User: What surface of the target does this nanobody cover? The target is a bacteriophage protein from Acetobacteraceae.

Target: MIVKTGQTFIFHATIRSRNGALVDLANYVVSSQVRDALGNQVATLNSRLPAGRPGIVNLWSETGTADWPVGRLFCDLQFVRPDGVIQFTETFSIIVAAPITRPGATS

Starting nanobody: EVQLVESGGGLVRAGGSLRLSCAASLRSSTLRILLMGWFRQDPGKEREFVAAIKWSDGSTSYPDSVKGRFTISKDNARNAVYLQMNNLKPEDTAVYYCAVNVLDTRPFKVTRYWGQGTQVTVSS

Modelled complex:
């Protein structure tokens, strides 16, 4: 996943069981953080389980990405099932780069 | 960091009602309740999920064995949950445990804590 600093960061995750079926996430608690390679927190992502869309999690950064460090960041999703079992997704990378287009250019 | 205090167990006739209470003591301002609920266990068996309530929106979950008879509710101000158990049957006899999943925001970690258990006995 690639992000330019200052870019709106929003995506969805599709959660499947090992057999490929969409997981019903009703009444799950979802959380997510973005961290650098040293474990320093870069962001806490907002999340929502959209009504009527089983297996889908919407994720975004409310505070934006302008202050995200350039380089490789790491992220996963944490779930608490209704029975209290704690689960995690696989870790994925977010590659942060500076934009080439500069503000205020009019030609 | 978290202590659970359970109360309300006892002996009741079949068809009767009991209300269990559990209050969580959070010892740090970085702790937040995510999910709170009840389990039960017969001697020699695994713990069985009974009820849970999501702290953020109050949504509840129950297995079919208790659906329609048991109701979980919460009190945000007291960090407490209640289990109203109606139309009790002898098979509801068990030790009932309160459980809580707590988020610590510094460091970011979710931990589950258990109460000591309270006995519920339903006589025929």
């Amino acid at each position: 996943m690639i992000v330019k600093t200052g870019q709106t960061f929003i995506f969805h995750a599709t959660i499947r069981s090992r057999n490929g079926a969409l997981v019903d996430l009703a009444n799950y608690v979802v959380s997510s953080q973005v961290r650098d390679a040293l474990g320093n927190q870069v962001a806490t992502l907002n999340s929502r389980l959209p009504a009527g869309r089983p297996g889908i999690v919407n994720l975004w950064s409310e505070t934006g990405t302008a202050d995200w460090p350039v380089g490789r960041l790491f992220c996963d999703l944490q779930f608490v099932r209704p029975d209290g079992v704690i689960q995690f997704t696989e870790t994925f990378s977010i590659i942060v780069a500076a934009p080439i287009t500069r503000p205020g250019a009019t030609s | 960091e978290v202590q659970l205090v359970e109360s309300g167990g006892g002996l009741v006739r079949a068809g009767g009602s009991l209300r269990l209470s559990c209050a969580a003591s959070l010892r740090s301002s970085t702790l937040r309740i995510l999910l709170m609920g009840w389990f039960r266990q017969d001697p020699g068996k695994e713990r069985e999920f009974v009820a849970a309530i999501k702290w953020s929106d109050g949504s509840t979950s129950y297995p079919d064995s208790v659906k329609g008879r048991f109701t979980i509710s919460k009190d945000n101000a007291r960090n407490a949950v209640y289990l109203q158990m109606n139309n009790l049957k002898p098979e509801d006899t068990a030790v009932y445990y309160c459980a809580v999943n707590v988020l610590d925001t510094r460091p970011f970690k979710v931990t589950r804590y258990w109460g000591q258990g309270t006995q519920v006995t339903v006589s025929s």

Model: It covers a patch of strands and loops, including target residues Asn27 to Val29, Gln33, and several between Gln78 and Ile86. All structures and outcomes here come from computer modelling, not measurement. Numbering is sequential along each chain, without an antibody scheme.

User: The first round is Lys54Asn, in CDR2. The lysine hydrogen-bonds to the backbone of target Tyr28 and packs on Val29. What happens?

Model: The modelled interface deteriorates, and no reliable pose emerges. Asparagine may be too short to reach that backbone.

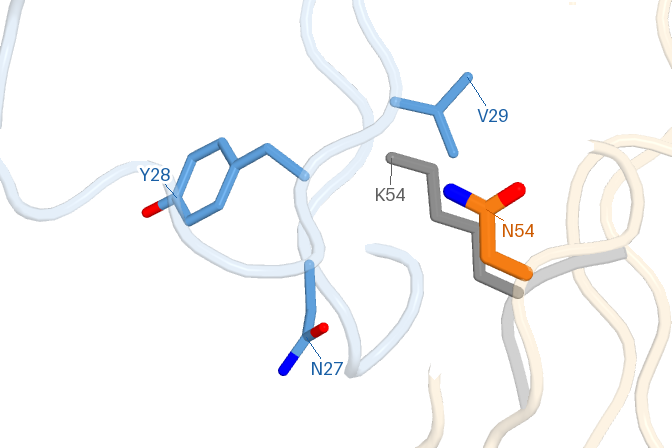
Lys54Asn near target Asn27, Tyr28 and Val29, with the old side chain gray, the new one orange and target residues blue. These views use one predicted model apiece and draw its polar contacts as dashes; a bond that most other predictions lack is treated as absent in the text.

User: What about Leu35Ser/Thr60Ile/Arg112Gln? Leu35, in CDR1, rests on target Pro82. Thr60, in CDR2, makes a backbone hydrogen bond with Asn27, and Arg112, in CDR3, bonds to the Asp83 backbone and touches Gly84.

Model: This variant is predicted to bind more weakly than the start. Its placement is uncertain, and the three effects cannot be separated.

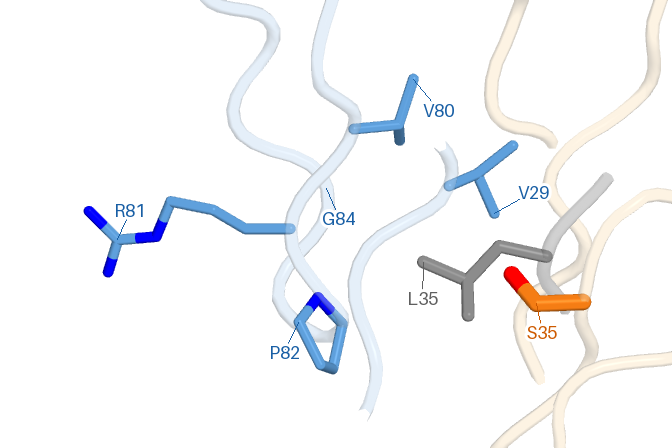
Leu35Ser beside target Val80, Pro82 and Gly84.

User: And Leu34Trp/Ser59Thr? Leu34, in CDR1, lies against target Val29, while Ser59, in CDR2, hydrogen-bonds to Asn27.

Model: The pair is predicted to weaken binding, with no dependable pose. Both add bulk, so crowding is possible.

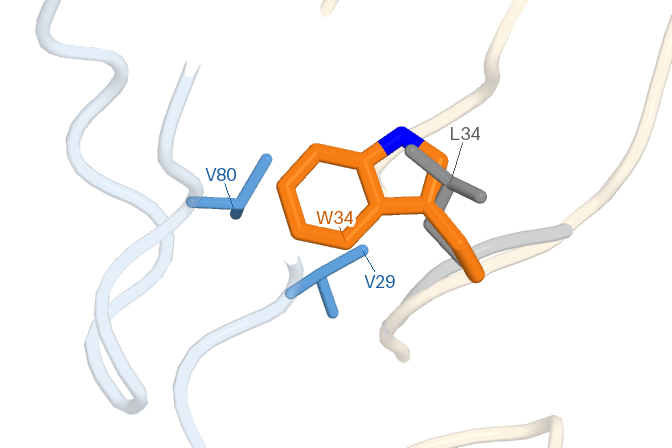
Leu34Trp near target Val29 and Val80, laid onto the earlier design's pose.

User: Leu34Glu/Phe108Trp changes that Val29 contact again, along with a CDR3 ring that packs on target Gln33.

Model: The modelled interface deteriorates, leaving the docking unresolved. A carboxylate may suit the valine poorly, or the larger ring may not fit.

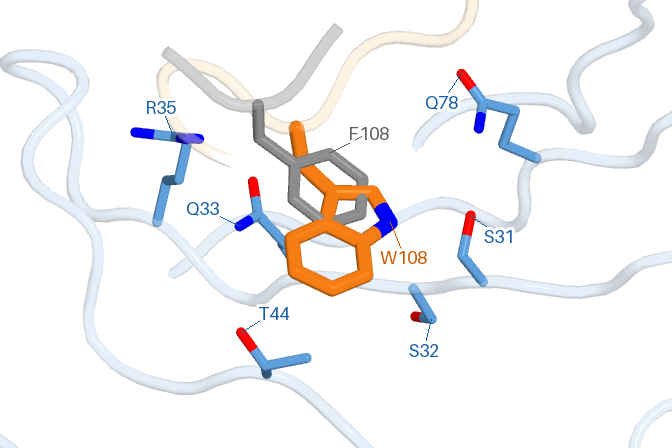
Phe108Trp near target Ser31, Gln33 and Gln78, laid onto the earlier design's pose.

User: How does Leu35Pro/Asn101Ala fare? Leu35 touches target Pro82, and Asn101, in CDR3, packs on Val80 and Gly84 and bonds to the Gly84 backbone.

Model: Weaker binding is predicted, without a trustworthy pose. Alanine cannot make a side-chain hydrogen bond, and proline could distort CDR1.

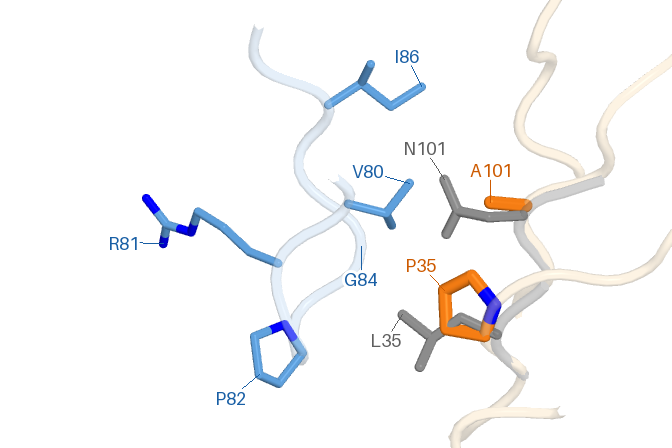
Leu35Pro/Asn101Ala near target Val80, Pro82 and Gly84, laid onto the earlier design's pose.

User: What does Leu35Trp alone do to that contact with target Pro82?

Model: It is predicted to weaken binding, and the model cannot place the nanobody with confidence. Tryptophan is hydrophobic too, so size or shape probably matters here.

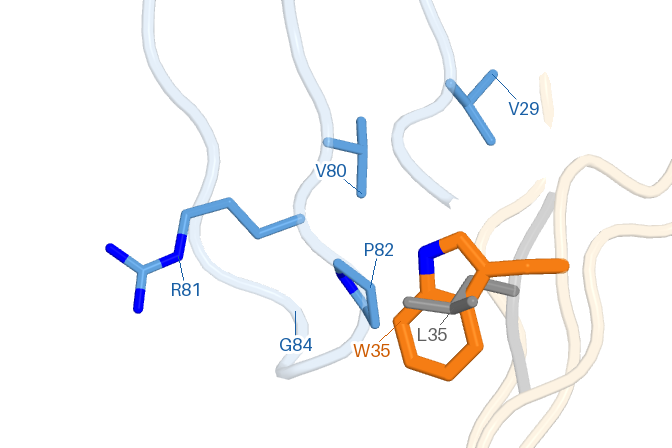
Leu35Trp beside target Val29, Val80 and Pro82.

User: Next is Ala52Ser, in CDR2, where alanine only grazes target Pro82.

Model: The modelled interface improves greatly, making this the current lead. Ser52 hydrogen-bonds to the Pro82 backbone, and binder Lys54 gains packing on target Asn27. The hydroxyl probably satisfies an available carbonyl while adding little bulk.

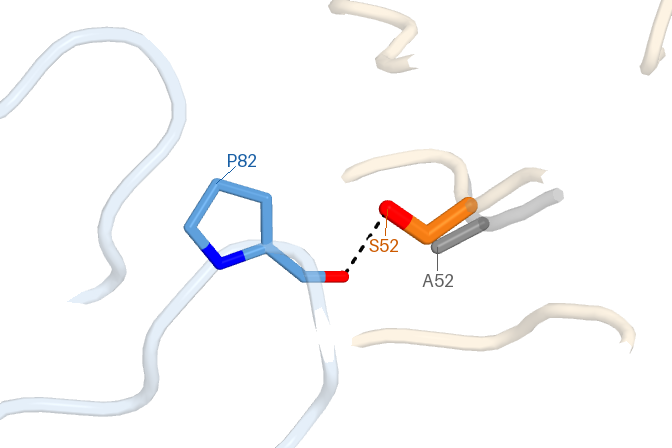
Ala52Ser beside target Pro82.

User: On that lead, what about Leu34Tyr/Lys54Leu/Val110Ile? Leu34 and Lys54 share target Val29, Lys54 also contacts Asn27 and Tyr28, and Val110, in CDR3, packs on Gln78 and Ile86.

Model: It is predicted to bind far more weakly, with no settled pose. Leucine cannot supply lysine's hydrogen bond, though the other substitutions may contribute.

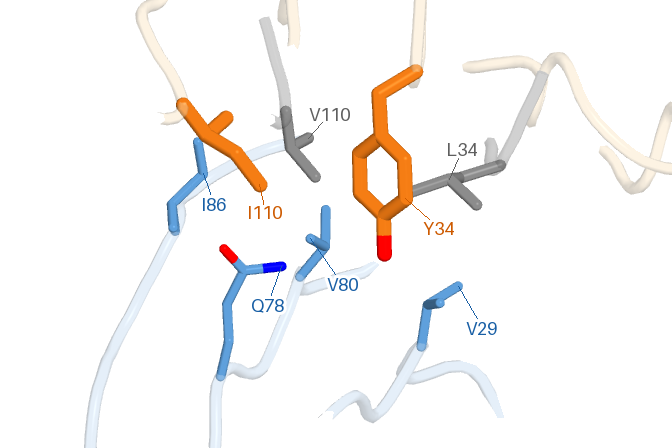
Leu34Tyr and Val110Ile near target Val29, Gln78, Val80 and Ile86.

User: Arg112Thr replaces the arginine that bonds to the target's Asp83 backbone and packs on Gly84. What follows?

Model: The modelled interface deteriorates sharply. Thr112 only brushes Ile86, while binder Phe39 loses its packing on Asp83 and binder Asn101 its packing on Gly84. The long arginine seems to hold this target loop against several binder residues.

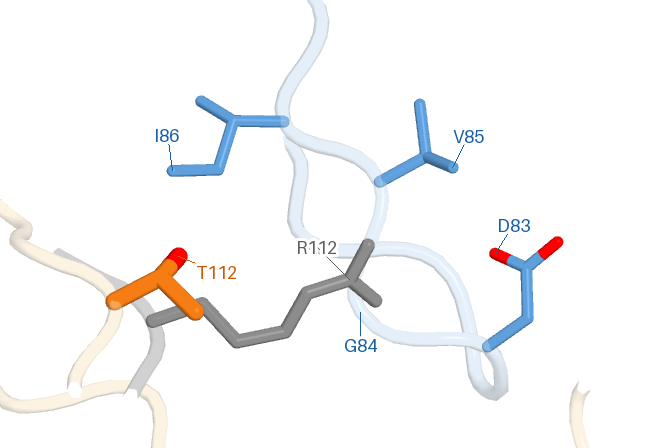
Arg112Thr near target Asp83, Gly84 and Ile86.

User: And Ser52Ala/Ser59Gly/Asn101Thr? Ser52 bonds to target Pro82, Ser59 now packs on Asn27, and Asn101 contacts Val80 and Gly84.

Model: This is predicted to bind more weakly than the current lead. Ala52 packs on Pro82 without a hydrogen bond, Gly59 and Thr101 hardly reach their partners, and binder Val110 loses target Gln78. Losing two hydrogen bonds to the target's backbone is a plausible cause.

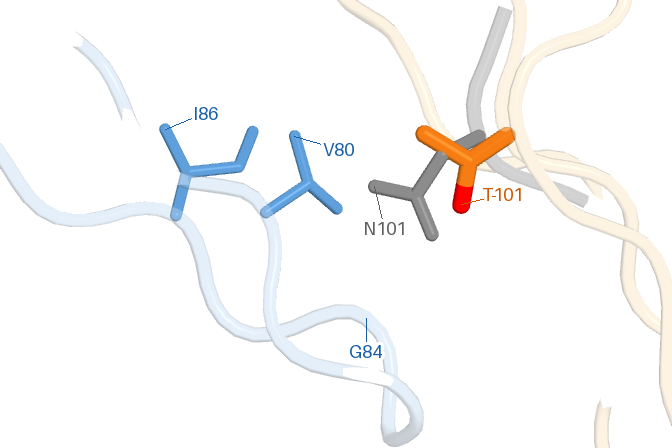
Asn101Thr near target Val80, Gly84 and Ile86.

User: Consider Lys54Arg/Thr60Gln/Val110Thr. Lys54 contacts target Asn27 to Val29, Thr60 has its backbone bond with Asn27, and Val110 rests on Gln78 and Ile86.

Model: The modelled interface improves, and this becomes the current lead. Arg54 keeps lysine's contacts and adds a bond to the target's Ala26 backbone. Thr110, similar in shape to valine, stays on Ile86 and hydrogen-bonds to Gln78. Gln60 scarcely touches Asn27. The new bonds may outweigh that loss, but no substitution is isolated.

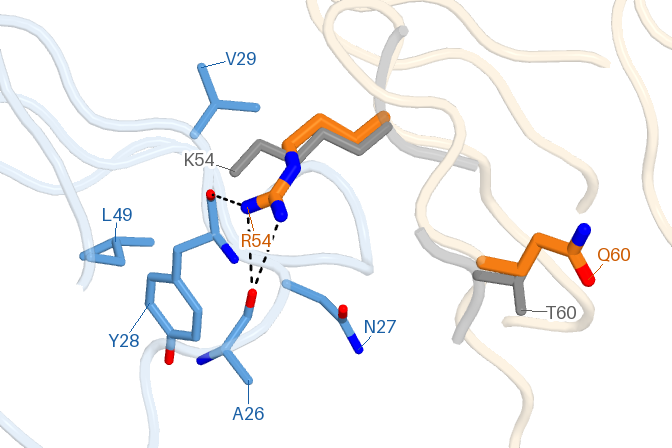
Lys54Arg/Thr60Gln near target Ala26, Asn27, Tyr28 and Val29.

User: What of Ser52Ala/Thr110Ser? Ser52 bonds to target Pro82, and Thr110 contacts Gln78 and Ile86.

Model: Much weaker binding is predicted, and the pose becomes uncertain. This removes the helpful hydroxyl at 52, plus a methyl at 110 that may pack on Ile86.

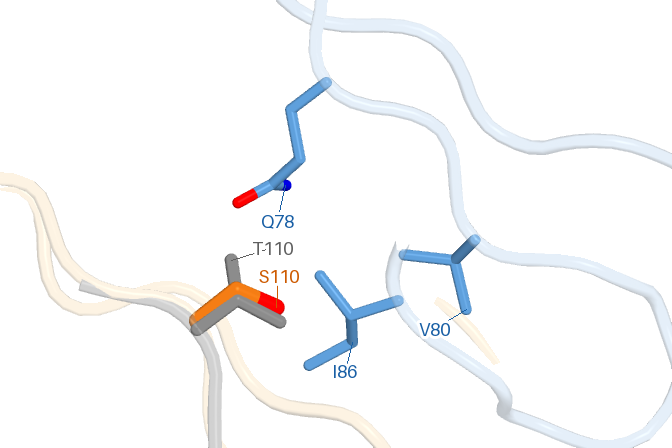
Thr110Ser near target Gln78, Val80 and Ile86.

User: And Arg54Pro, where arginine bonds to the target's Ala26 and Tyr28 backbones and packs on Asn27 and Val29?

Model: The modelled interface deteriorates. Pro54 keeps only the Val29 contact. As with asparagine, this suggests the position needs a long hydrogen-bond donor.

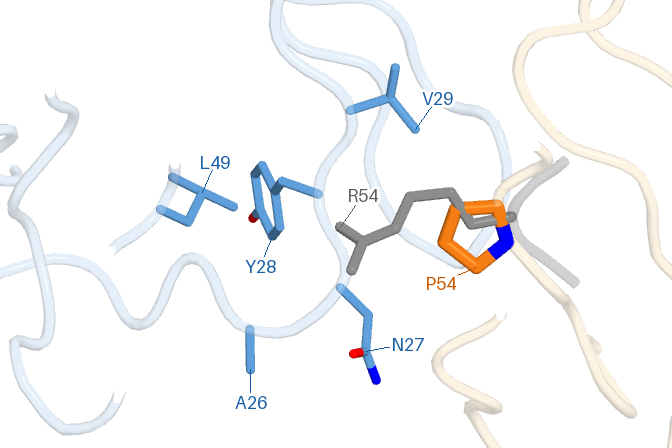
Arg54Pro near target Ala26, Asn27, Tyr28 and Val29.

User: Ser52Lys/Thr110Arg changes the residues bonded to target Pro82 and Gln78. How does it compare?

Model: It is predicted to weaken binding greatly, and no convincing pose is found. Long, charged side chains probably crowd sites that accommodate small ones.

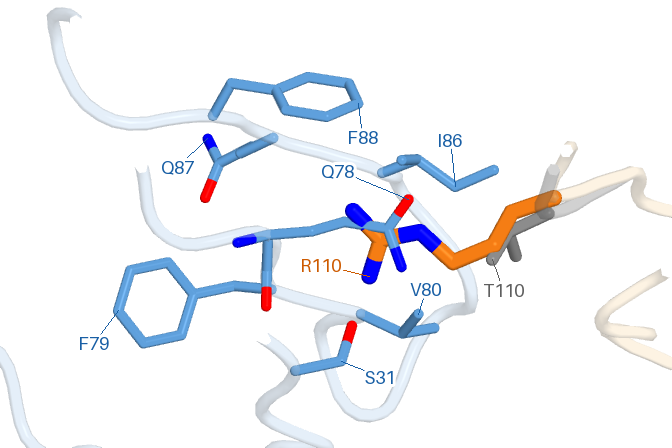
Thr110Arg near target Gln78, Val80 and Ile86, laid onto the earlier design's pose.

User: What about Leu34Arg/Gln60Glu? Leu34 packs on target Val29, and Gln60 is barely in contact with Asn27.

Model: The variant is predicted to bind more tightly and becomes the current lead. Arg34 still packs on Val29 and adds a hydrogen bond to target Ser31, while Glu60 restores the backbone bond with Asn27. Arginine's flexible stem can plausibly stand in for leucine as its tip reaches further, although either substitution could drive the gain.

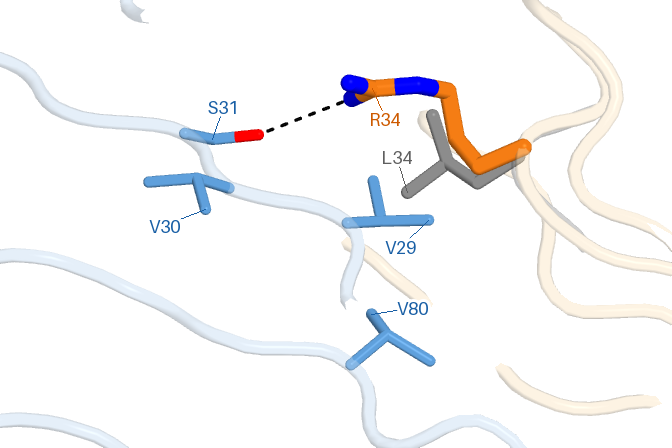
Leu34Arg near target Val29, Ser31 and Val80.

User: Then Arg34Ile/Leu35Ala/Ser59Gly? Arg34 contacts target Val29 and Ser31, Leu35 now packs on Val80 and Pro82, and Ser59 just skims Asn27.

Model: The modelled interface deteriorates markedly, with no reliable placement. Isoleucine cannot bond to Ser31, and alanine offers less hydrophobic surface, so both may contribute.

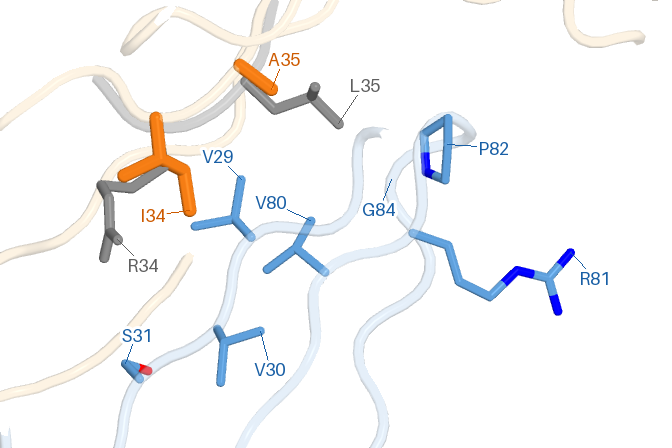
Arg34Ile/Leu35Ala near target Val29, Ser31, Val80 and Pro82.

User: And Arg34Gln/Arg54Phe/Thr110Trp? The arginines share target Val29 and bond to Ser31 and Tyr28 respectively, while Thr110 bonds to Gln78.

Model: It is predicted to bind much more weakly, and its pose is unresolved. Three hydrogen bonds are put at risk and two bulky rings added, so no single cause stands out.

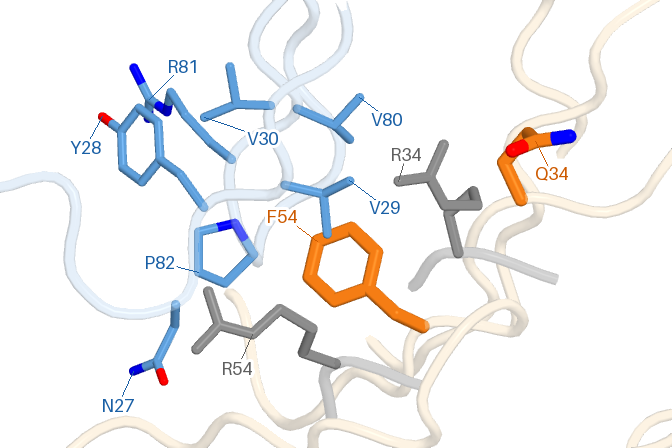
Arg34Gln/Arg54Phe near target Asn27, Tyr28, Val29 and Val80.

User: Which design is best overall?

Model: The one carrying Leu34Arg/Ala52Ser/Lys54Arg/Thr60Glu/Val110Thr. It is predicted to bind far more tightly than the start, although its modelled interface is only moderately certain.

Final nanobody: EVQLVESGGGLVRAGGSLRLSCAASLRSSTLRIRLMGWFRQDPGKEREFVASIRWSDGSESYPDSVKGRFTISKDNARNAVYLQMNNLKPEDTAVYYCAVNVLDTRPFKTTRYWGQGTQVTVSS

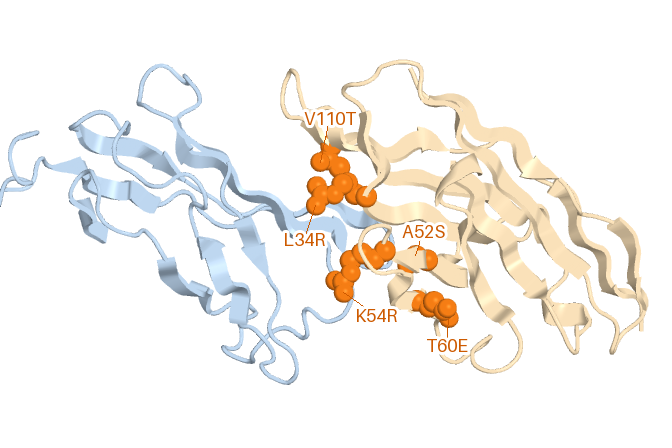
The whole final complex, with the target pale blue, the binder pale orange and side chains that differ from the start as orange spheres.

User: So what does this target want from a binder?

Model: The predictions favor hydrogen bonds to its exposed backbone, supported by close packing. Around target Val80 to Gly84, that means a small hydroxyl at binder position 52, the clearest single gain, together with Leu35, Asn101 and the long Arg112. Framework Phe39 and Phe49 also pack here, though neither is varied.

Along target Asn27 to Ser31, they favor long donors that can also pack on Val29, namely Arg34 and Arg54, with binder Glu60 and Ser61 bonding to Asn27. In CDR3, Phe108 covers target Ser31 and Gln33, and the compact, polar Thr110 bridges Gln78 and Ile86. Support for Arg34, Glu60, Thr110 and arginine over lysine at 54 comes only from combined substitutions.

The predictions argue against shortening binder positions 54 or 112 and against tryptophan at 35. Less directly, they disfavor removing the hydroxyl at 52, placing large side chains at 52 or 110, and adding aromatic rings at 34.